# Design review: a minibinder against a SocA-like Panacea domain

The target was a bacterial antitoxin SocA-like Panacea domain-containing protein. Its mostly helical binding site combined aromatic and aliphatic side chains with several acidic residues and an arginine.

Target sequence: MPDVSPENTGKYSVFDIANWFLSKGEMTHKKLQKLCYYAQAWCYALKGYRLEDTDYQAWIHGPVSPALWERFKSFAYDPIKIKGTVRLRIAPEDEALLNDVWDTYGENTGNALETLTHRELPWIEARRGYEPDERCTVVISPDTMASYYKSIYSGD

Starting binder, 65 residues: MTEEELFEKAMKDLLLILEDPKRRGNEIGVYVIEHVIREVASDDLEKKRDAVQAYKVLYAGYLRR

Here is the predicted structure of the unmutated complex.
Amino acid sequence: MPDVSPENTGKYSVFDIANWFLSKGEMTHKKLQKLCYYAQAWCYALKGYRLEDTDYQAWIHGPVSPALWERFKSFAYDPIKIKGTVRLRIAPEDEALLNDVWDTYGENTGNALETLTHRELPWIEARRGYEPDERCTVVISPDTMASYYKSIYSGD
Amino acid sequence: MTEEELFEKAMKDLLLILEDPKRRGNEIGVYVIEHVIREVASDDLEKKRDAVQAYKVLYAGYLRR
């Protein structure tokens, strides 16, 4: 039997995390991308493990999961409209993290969150060598996500 | 508003938000606001300007109620 691919080693499907955020209220695809990104980034920094089974790439408009993009790109700039019932399959400690991410960033627009990610090292580092309007699919480093957001909470 | 007045307004607003009891249970929220406060208070003008942009995105609308 083939071994499980290492590329699929997240504690949750990124779609389970996305559905959790969508249960909190309607939002655009861009906003959803950024909230899922921050959940992954803060999980690396605070917990030391990979929350979601996706990478984030350094697109022009901030971090983007290609899996989420493929699923939700048909909504373009409109709010995502899908069914609402989310089963609680998320461990209490992980849901506490998701609540903190939501309470920190969730009242902001996707455009505002994009602006925020543009000033943060993980996206900036992955964009190194690219023009501001140049297409880039470089994977944002999990190590940089962990160290950057750890530096925020440690004050060091 | 002058740039110095904007720095002072940002600092005043951020300190008010940090004192809000509703924020004390949100660890990430506290870490983020404390970080922005440190950057607004820094001696580096570009860091202060970047911090003010984060303040505008995350916090400036919070206190308008």

None of these binders was made or assayed, and every structure and binding effect is a prediction.

Initially, Ile28, Tyr31 and Val32 on the binder's second helix gathered around target Trp42, while Glu39 formed a salt bridge with target Arg119. The binder's third helix met that arginine through Asp50 and Ala54. Each mutant was built from and compared with the baseline, the best design up to that point. All edits were to the binder.

## The helical faces at Arg119 and Trp42

The His35Met/Ala54Leu change was predicted to hurt binding badly. Binder His35 had rested against target Ile152, and Ala54 against target Arg119. The mutant could not be placed reliably, so neither edit could be singled out.

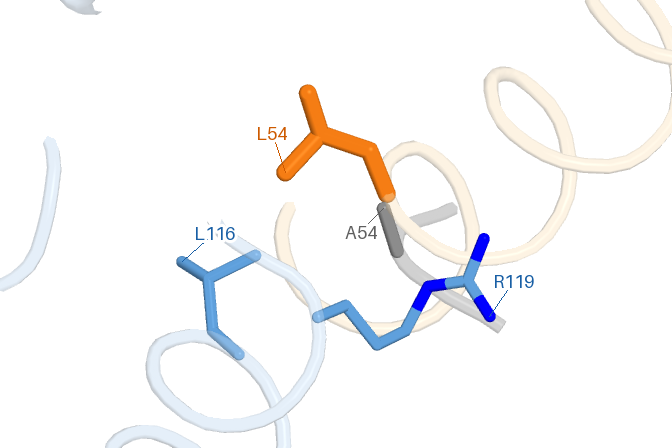
Ala54Leu, with the old side chain in gray, the new one in orange, and target Leu116 and Arg119 in blue. The close-ups each come from a single predicted structure, whose polar contacts are dashed; the description keeps to bonds found in a majority of the models.

There was reason to expect that Glu39Thr made binding weaker. The salt bridge to target Arg119 disappeared, and threonine found no lasting partner, presumably lacking both the reach and the charge.

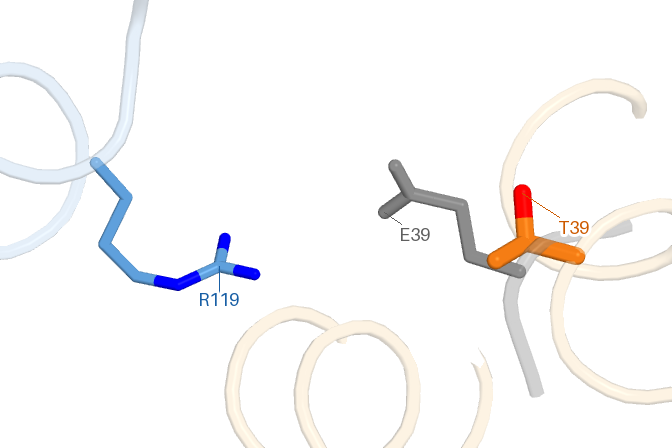
Glu39Thr beside target Arg119.

Ile28Phe was modeled next, and it appeared to impair binding severely. Isoleucine had nestled among target Trp42, Leu46, Asp100 and Thr104. Phenylalanine exchanged Thr104 for Val101, and binder Tyr31 lost contact with target Trp42, suggesting that the larger ring disturbed the shared packing.

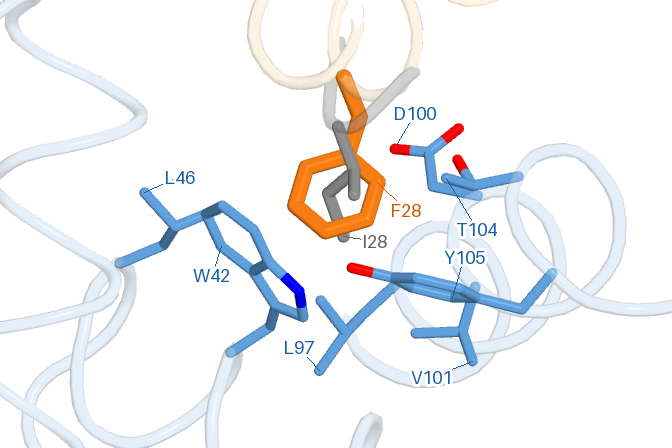
Ile28Phe among target Trp42, Leu46, Asp100, Val101 and Thr104.

Asp50Ser likely made a much tighter binder than the baseline, according to the prediction. Aspartate had only leaned against target Arg119, whereas serine hydrogen-bonded to it, including through the backbone. Binder Val57 also gained contact with target Leu116, and binder Arg64 bonded to the backbone of target Glu107. The small hydroxyl side chain may have let the third helix seat better. This mutant became the baseline.

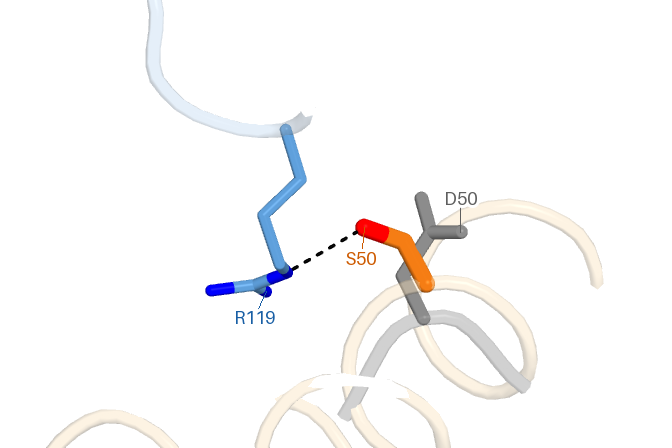
Asp50Ser beside target Arg119.

Glu39Leu/Ser50Thr yielded a binder expected to grip the target far less firmly. Leucine gave up the salt bridge to target Arg119, and threonine touched the arginine without serine's hydrogen bonds. Keeping a hydroxyl did not preserve that bonding here, although the cost of each edit was unresolved.

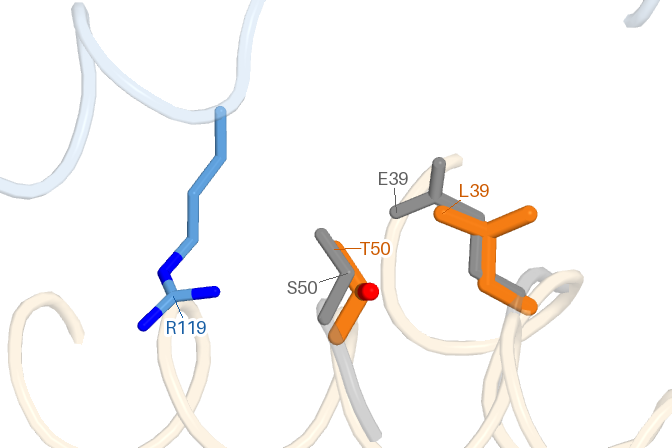
Glu39Leu/Ser50Thr with target Arg119.

For Glu39Gly, the computed verdict was destabilizing for binding. Glycine, like threonine earlier, lost the bridge to target Arg119, which supported the value of the charge pair.

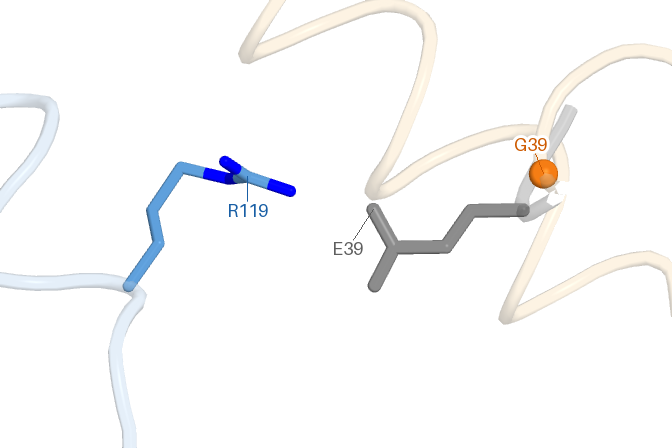
Glu39Gly beside target Arg119.

## The third helix and the aromatic patch

The Ala51Tyr/Val57Leu change was predicted to hurt binding greatly. Alanine had grazed target Arg119, and tyrosine merely brushed it and target Tyr148. Leucine retained contact with target Thr115 and made a backbone hydrogen bond with Asn108, but lost valine's packing against Ala112 and Leu116. Binder Glu39 also lost its salt bridge, so the added bulk may have shifted the helices.

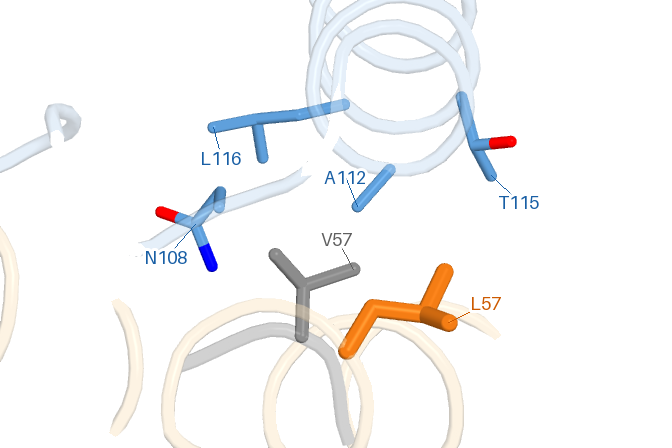
Val57Leu with target Asn108, Ala112, Thr115 and Leu116.

There was reason to expect much weaker binding from Tyr31Met/Ala51Leu. The edits removed a ring that had lain against target Trp42 and Tyr153, and enlarged a residue at the fringe of target Arg119. No dependable bound arrangement emerged to show which mattered more.

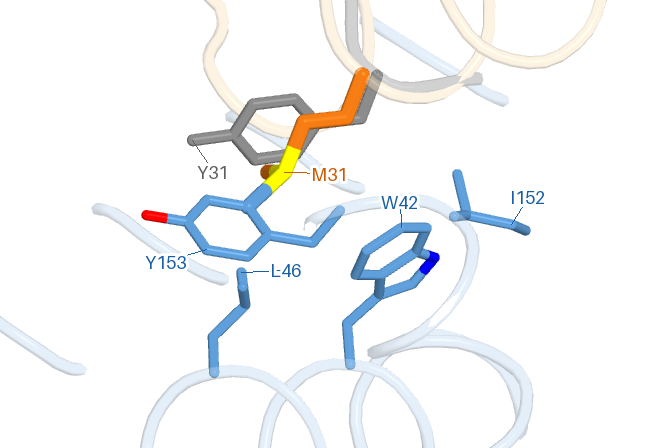
Tyr31Met with target Trp42, Leu46, Ile152 and Tyr153.

When Val32Glu/Arg64Asn was modeled, it appeared to impair binding severely. Valine had contacted target Trp42, and arginine had hydrogen-bonded to target Asn108 and the Glu107 backbone. The mutant's placement was uncertain. Burying a charge in a hydrophobic patch was a plausible but unisolated cause.

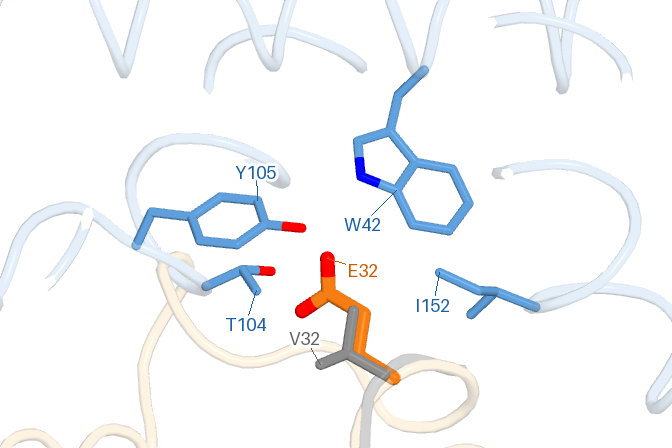
Val32Glu, laid onto the earlier design's pose, with target Trp42, Thr104, Tyr105 and Ile152.

Arg64Glu likely made a looser binder, as computed. The hydrogen bonds to target Glu107 and Asn108 vanished without replacement. A glutamate side chain cannot donate such bonds, and its charge probably suited the acidic loop poorly.

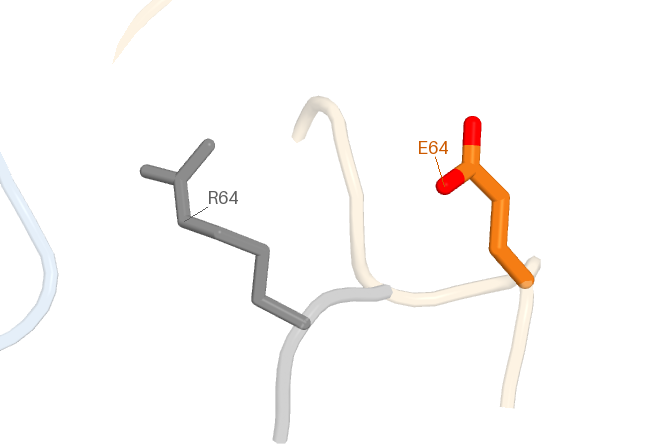
Arg64Glu, with the old binder laid onto the new pose and no target residue near enough to draw.

Tyr31Phe/Gln53Lys yielded a binder predicted to grip more firmly. Phenylalanine kept the contacts with target Trp42 and Tyr153, suggesting that the hydroxyl was dispensable. Lysine skimmed target Thr115, where glutamine had had no regular partner. These small differences did not explain the gain or assign it to either edit. Both joined Ser50 in the baseline.

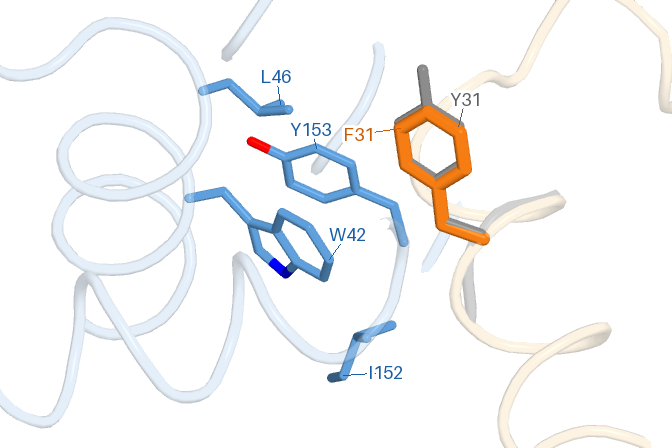
Tyr31Phe with target Trp42, Leu46, Ile152 and Tyr153.

## The Asp100 edge and the surroundings of Arg119

For Glu27Lys, the predicted verdict was strongly destabilizing for binding. Glutamate had made a backbone hydrogen bond with target Asp100 despite their like charges. Lysine offered the opposite charge but made only glancing contact, and binder Ile28 lost its own backbone bond to that aspartate. Backbone positioning seemed to matter more than charge matching here.

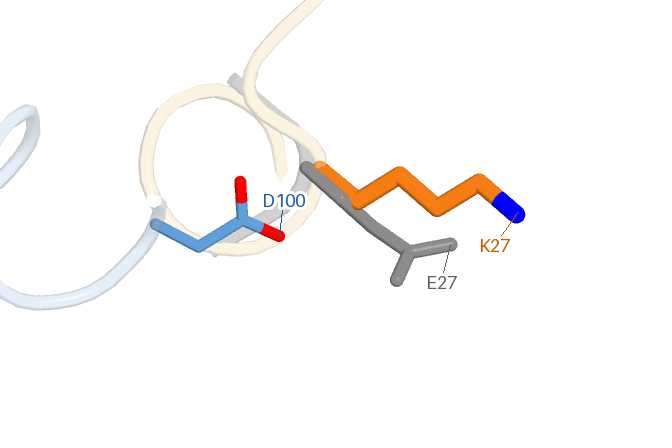
Glu27Lys beside target Asp100.

The Asn26Asp/Ala54Ser change hurt predicted binding sharply. Asparagine, in a binder loop, had touched target Asp103 and hydrogen-bonded to Thr104, while alanine had sat against target Arg119. The new acid might have been repelled by the target's aspartates, but no reliable complex was available to support that reading.

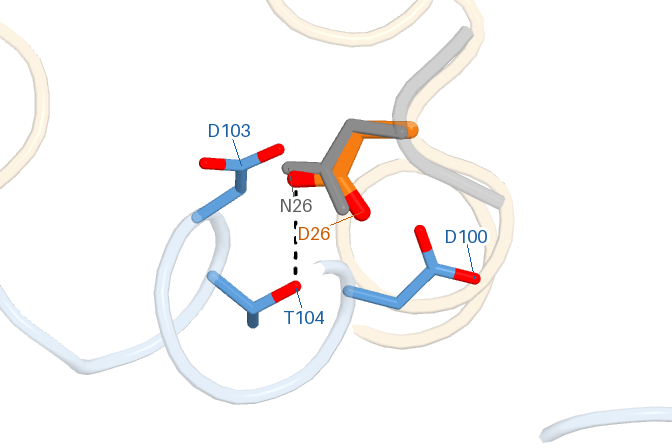
Asn26Asp with target Asp100, Asp103 and Thr104.

There was reason to expect that the reversion Ser50Asp made binding far weaker. Aspartate now formed a salt bridge with target Arg119 in place of serine's hydrogen bonds. Farther away, binder Ile28 lost its backbone bond to target Asp100, and binder Val32 left target Trp42. The charge pair apparently came at the expense of the wider fit.

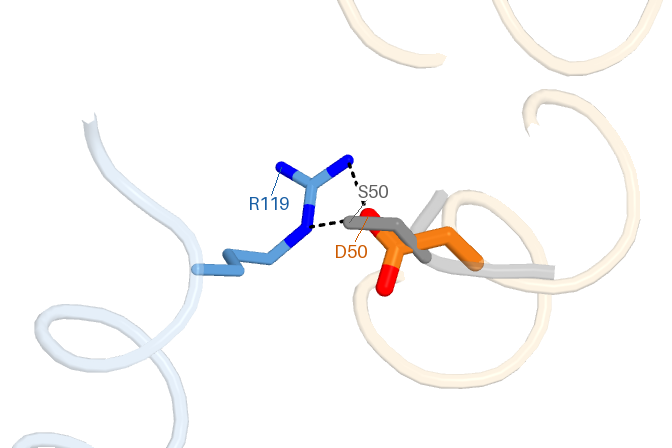
Ser50Asp beside target Arg119.

Val32Gln/Ala54Tyr, once modeled, appeared to impair binding heavily. Glutamine traded valine's contact with target Trp42 for a hydrogen bond to target Tyr105. The new tyrosine reached target Thr115 as well as Arg119, but binder Ser50 lost its backbone bond to that arginine. Either enlargement could have been responsible.

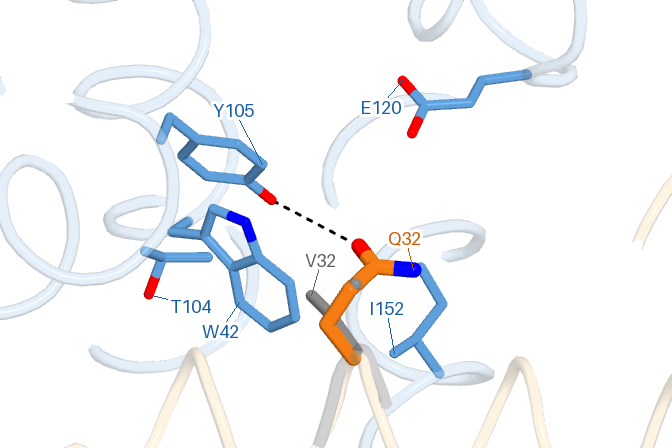
Val32Gln with target Trp42, Thr104, Tyr105, Glu120 and Ile152.

Glu27Asp/Ala54Ser yielded a binder expected to hold on much less firmly. Aspartate preserved glutamate's contacts with target Asp100, and serine turned alanine's packing against target Arg119 into a hydrogen bond, so the local contacts did not explain the drop. A broader shift was possible, since binder Ile28 again lost its bond to target Asp100, and binder Val32 its contact with target Trp42.

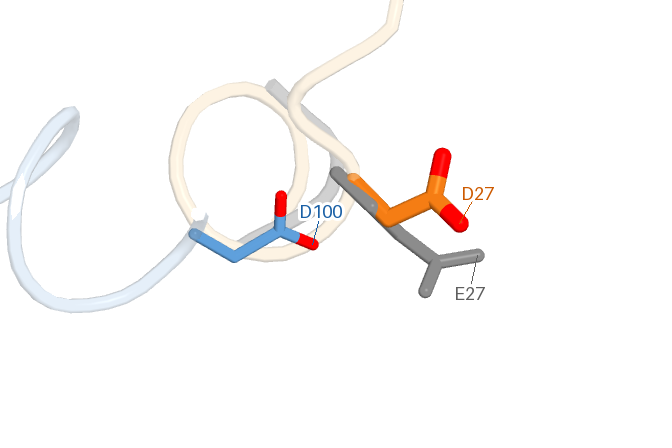
Glu27Asp beside target Asp100.

Ala54Met likely made a looser binder than the baseline in the prediction. Methionine added target Leu116 to alanine's contact with Arg119. However, binder Lys53 came close to that like-charged arginine, and binder Glu27 and Ile28 lost their backbone bonds to target Asp100. These changes may have outweighed the extra packing.

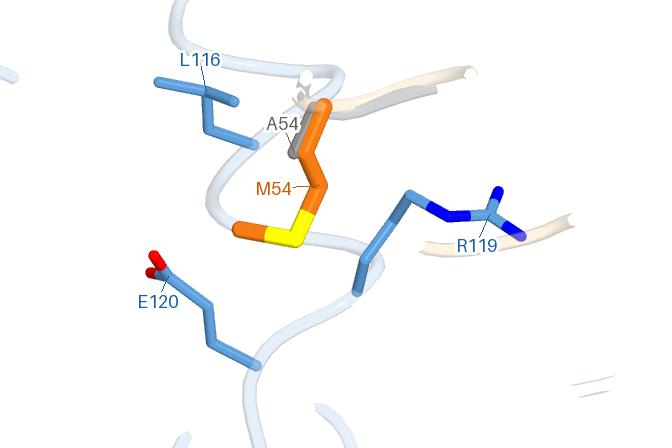
Ala54Met with target Leu116, Arg119 and Glu120.

## The whole interface

The best design carried Tyr31Phe/Asp50Ser/Gln53Lys and was predicted to bind far better than the starting binder.

Final sequence: MTEEELFEKAMKDLLLILEDPKRRGNEIGVFVIEHVIREVASDDLEKKRSAVKAYKVLYAGYLRR

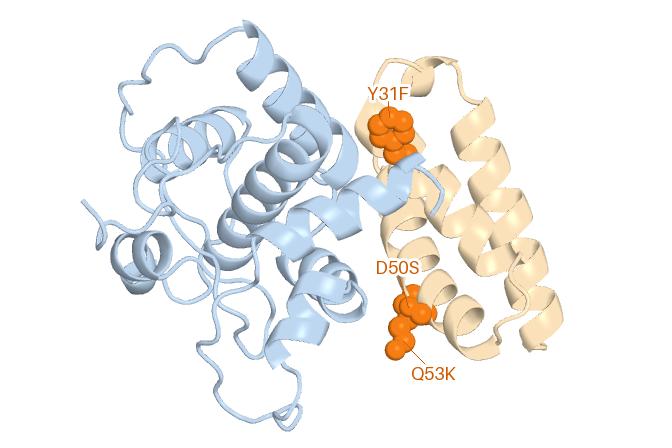
The final complex, with the target in pale blue, the binder in pale orange, and side chains that differ from the start as orange spheres.

Around target Arg119, the predictions favored a binder with serine at 50 for hydrogen bonding, glutamate at 39 for the salt bridge, and a small alanine at 54. Serine had the clearest support, having been compared with aspartate in both directions. Around target Trp42, they favored hydrophobic binder residues: isoleucine at 28, an aromatic ring at 31 and valine at 32. Binder Val57 covered the target helix near Ala112, and binder Arg64 donated a hydrogen bond to the target's Glu107 loop. Binder residues 26 to 29 held target Asp100 and Thr104 through Asn26 and backbone hydrogen bonds. The evidence at binder positions 26, 31, 32, 53 and 57 came only from paired edits.

The predictions disfavored phenylalanine at 28, bulk at 54, an acid at 50 or 64, lysine at 27, and removal of the charge at 39. An attractive new contact generally did not pay when the binder lost its backbone bonds at target Asp100 or its packing at target Trp42.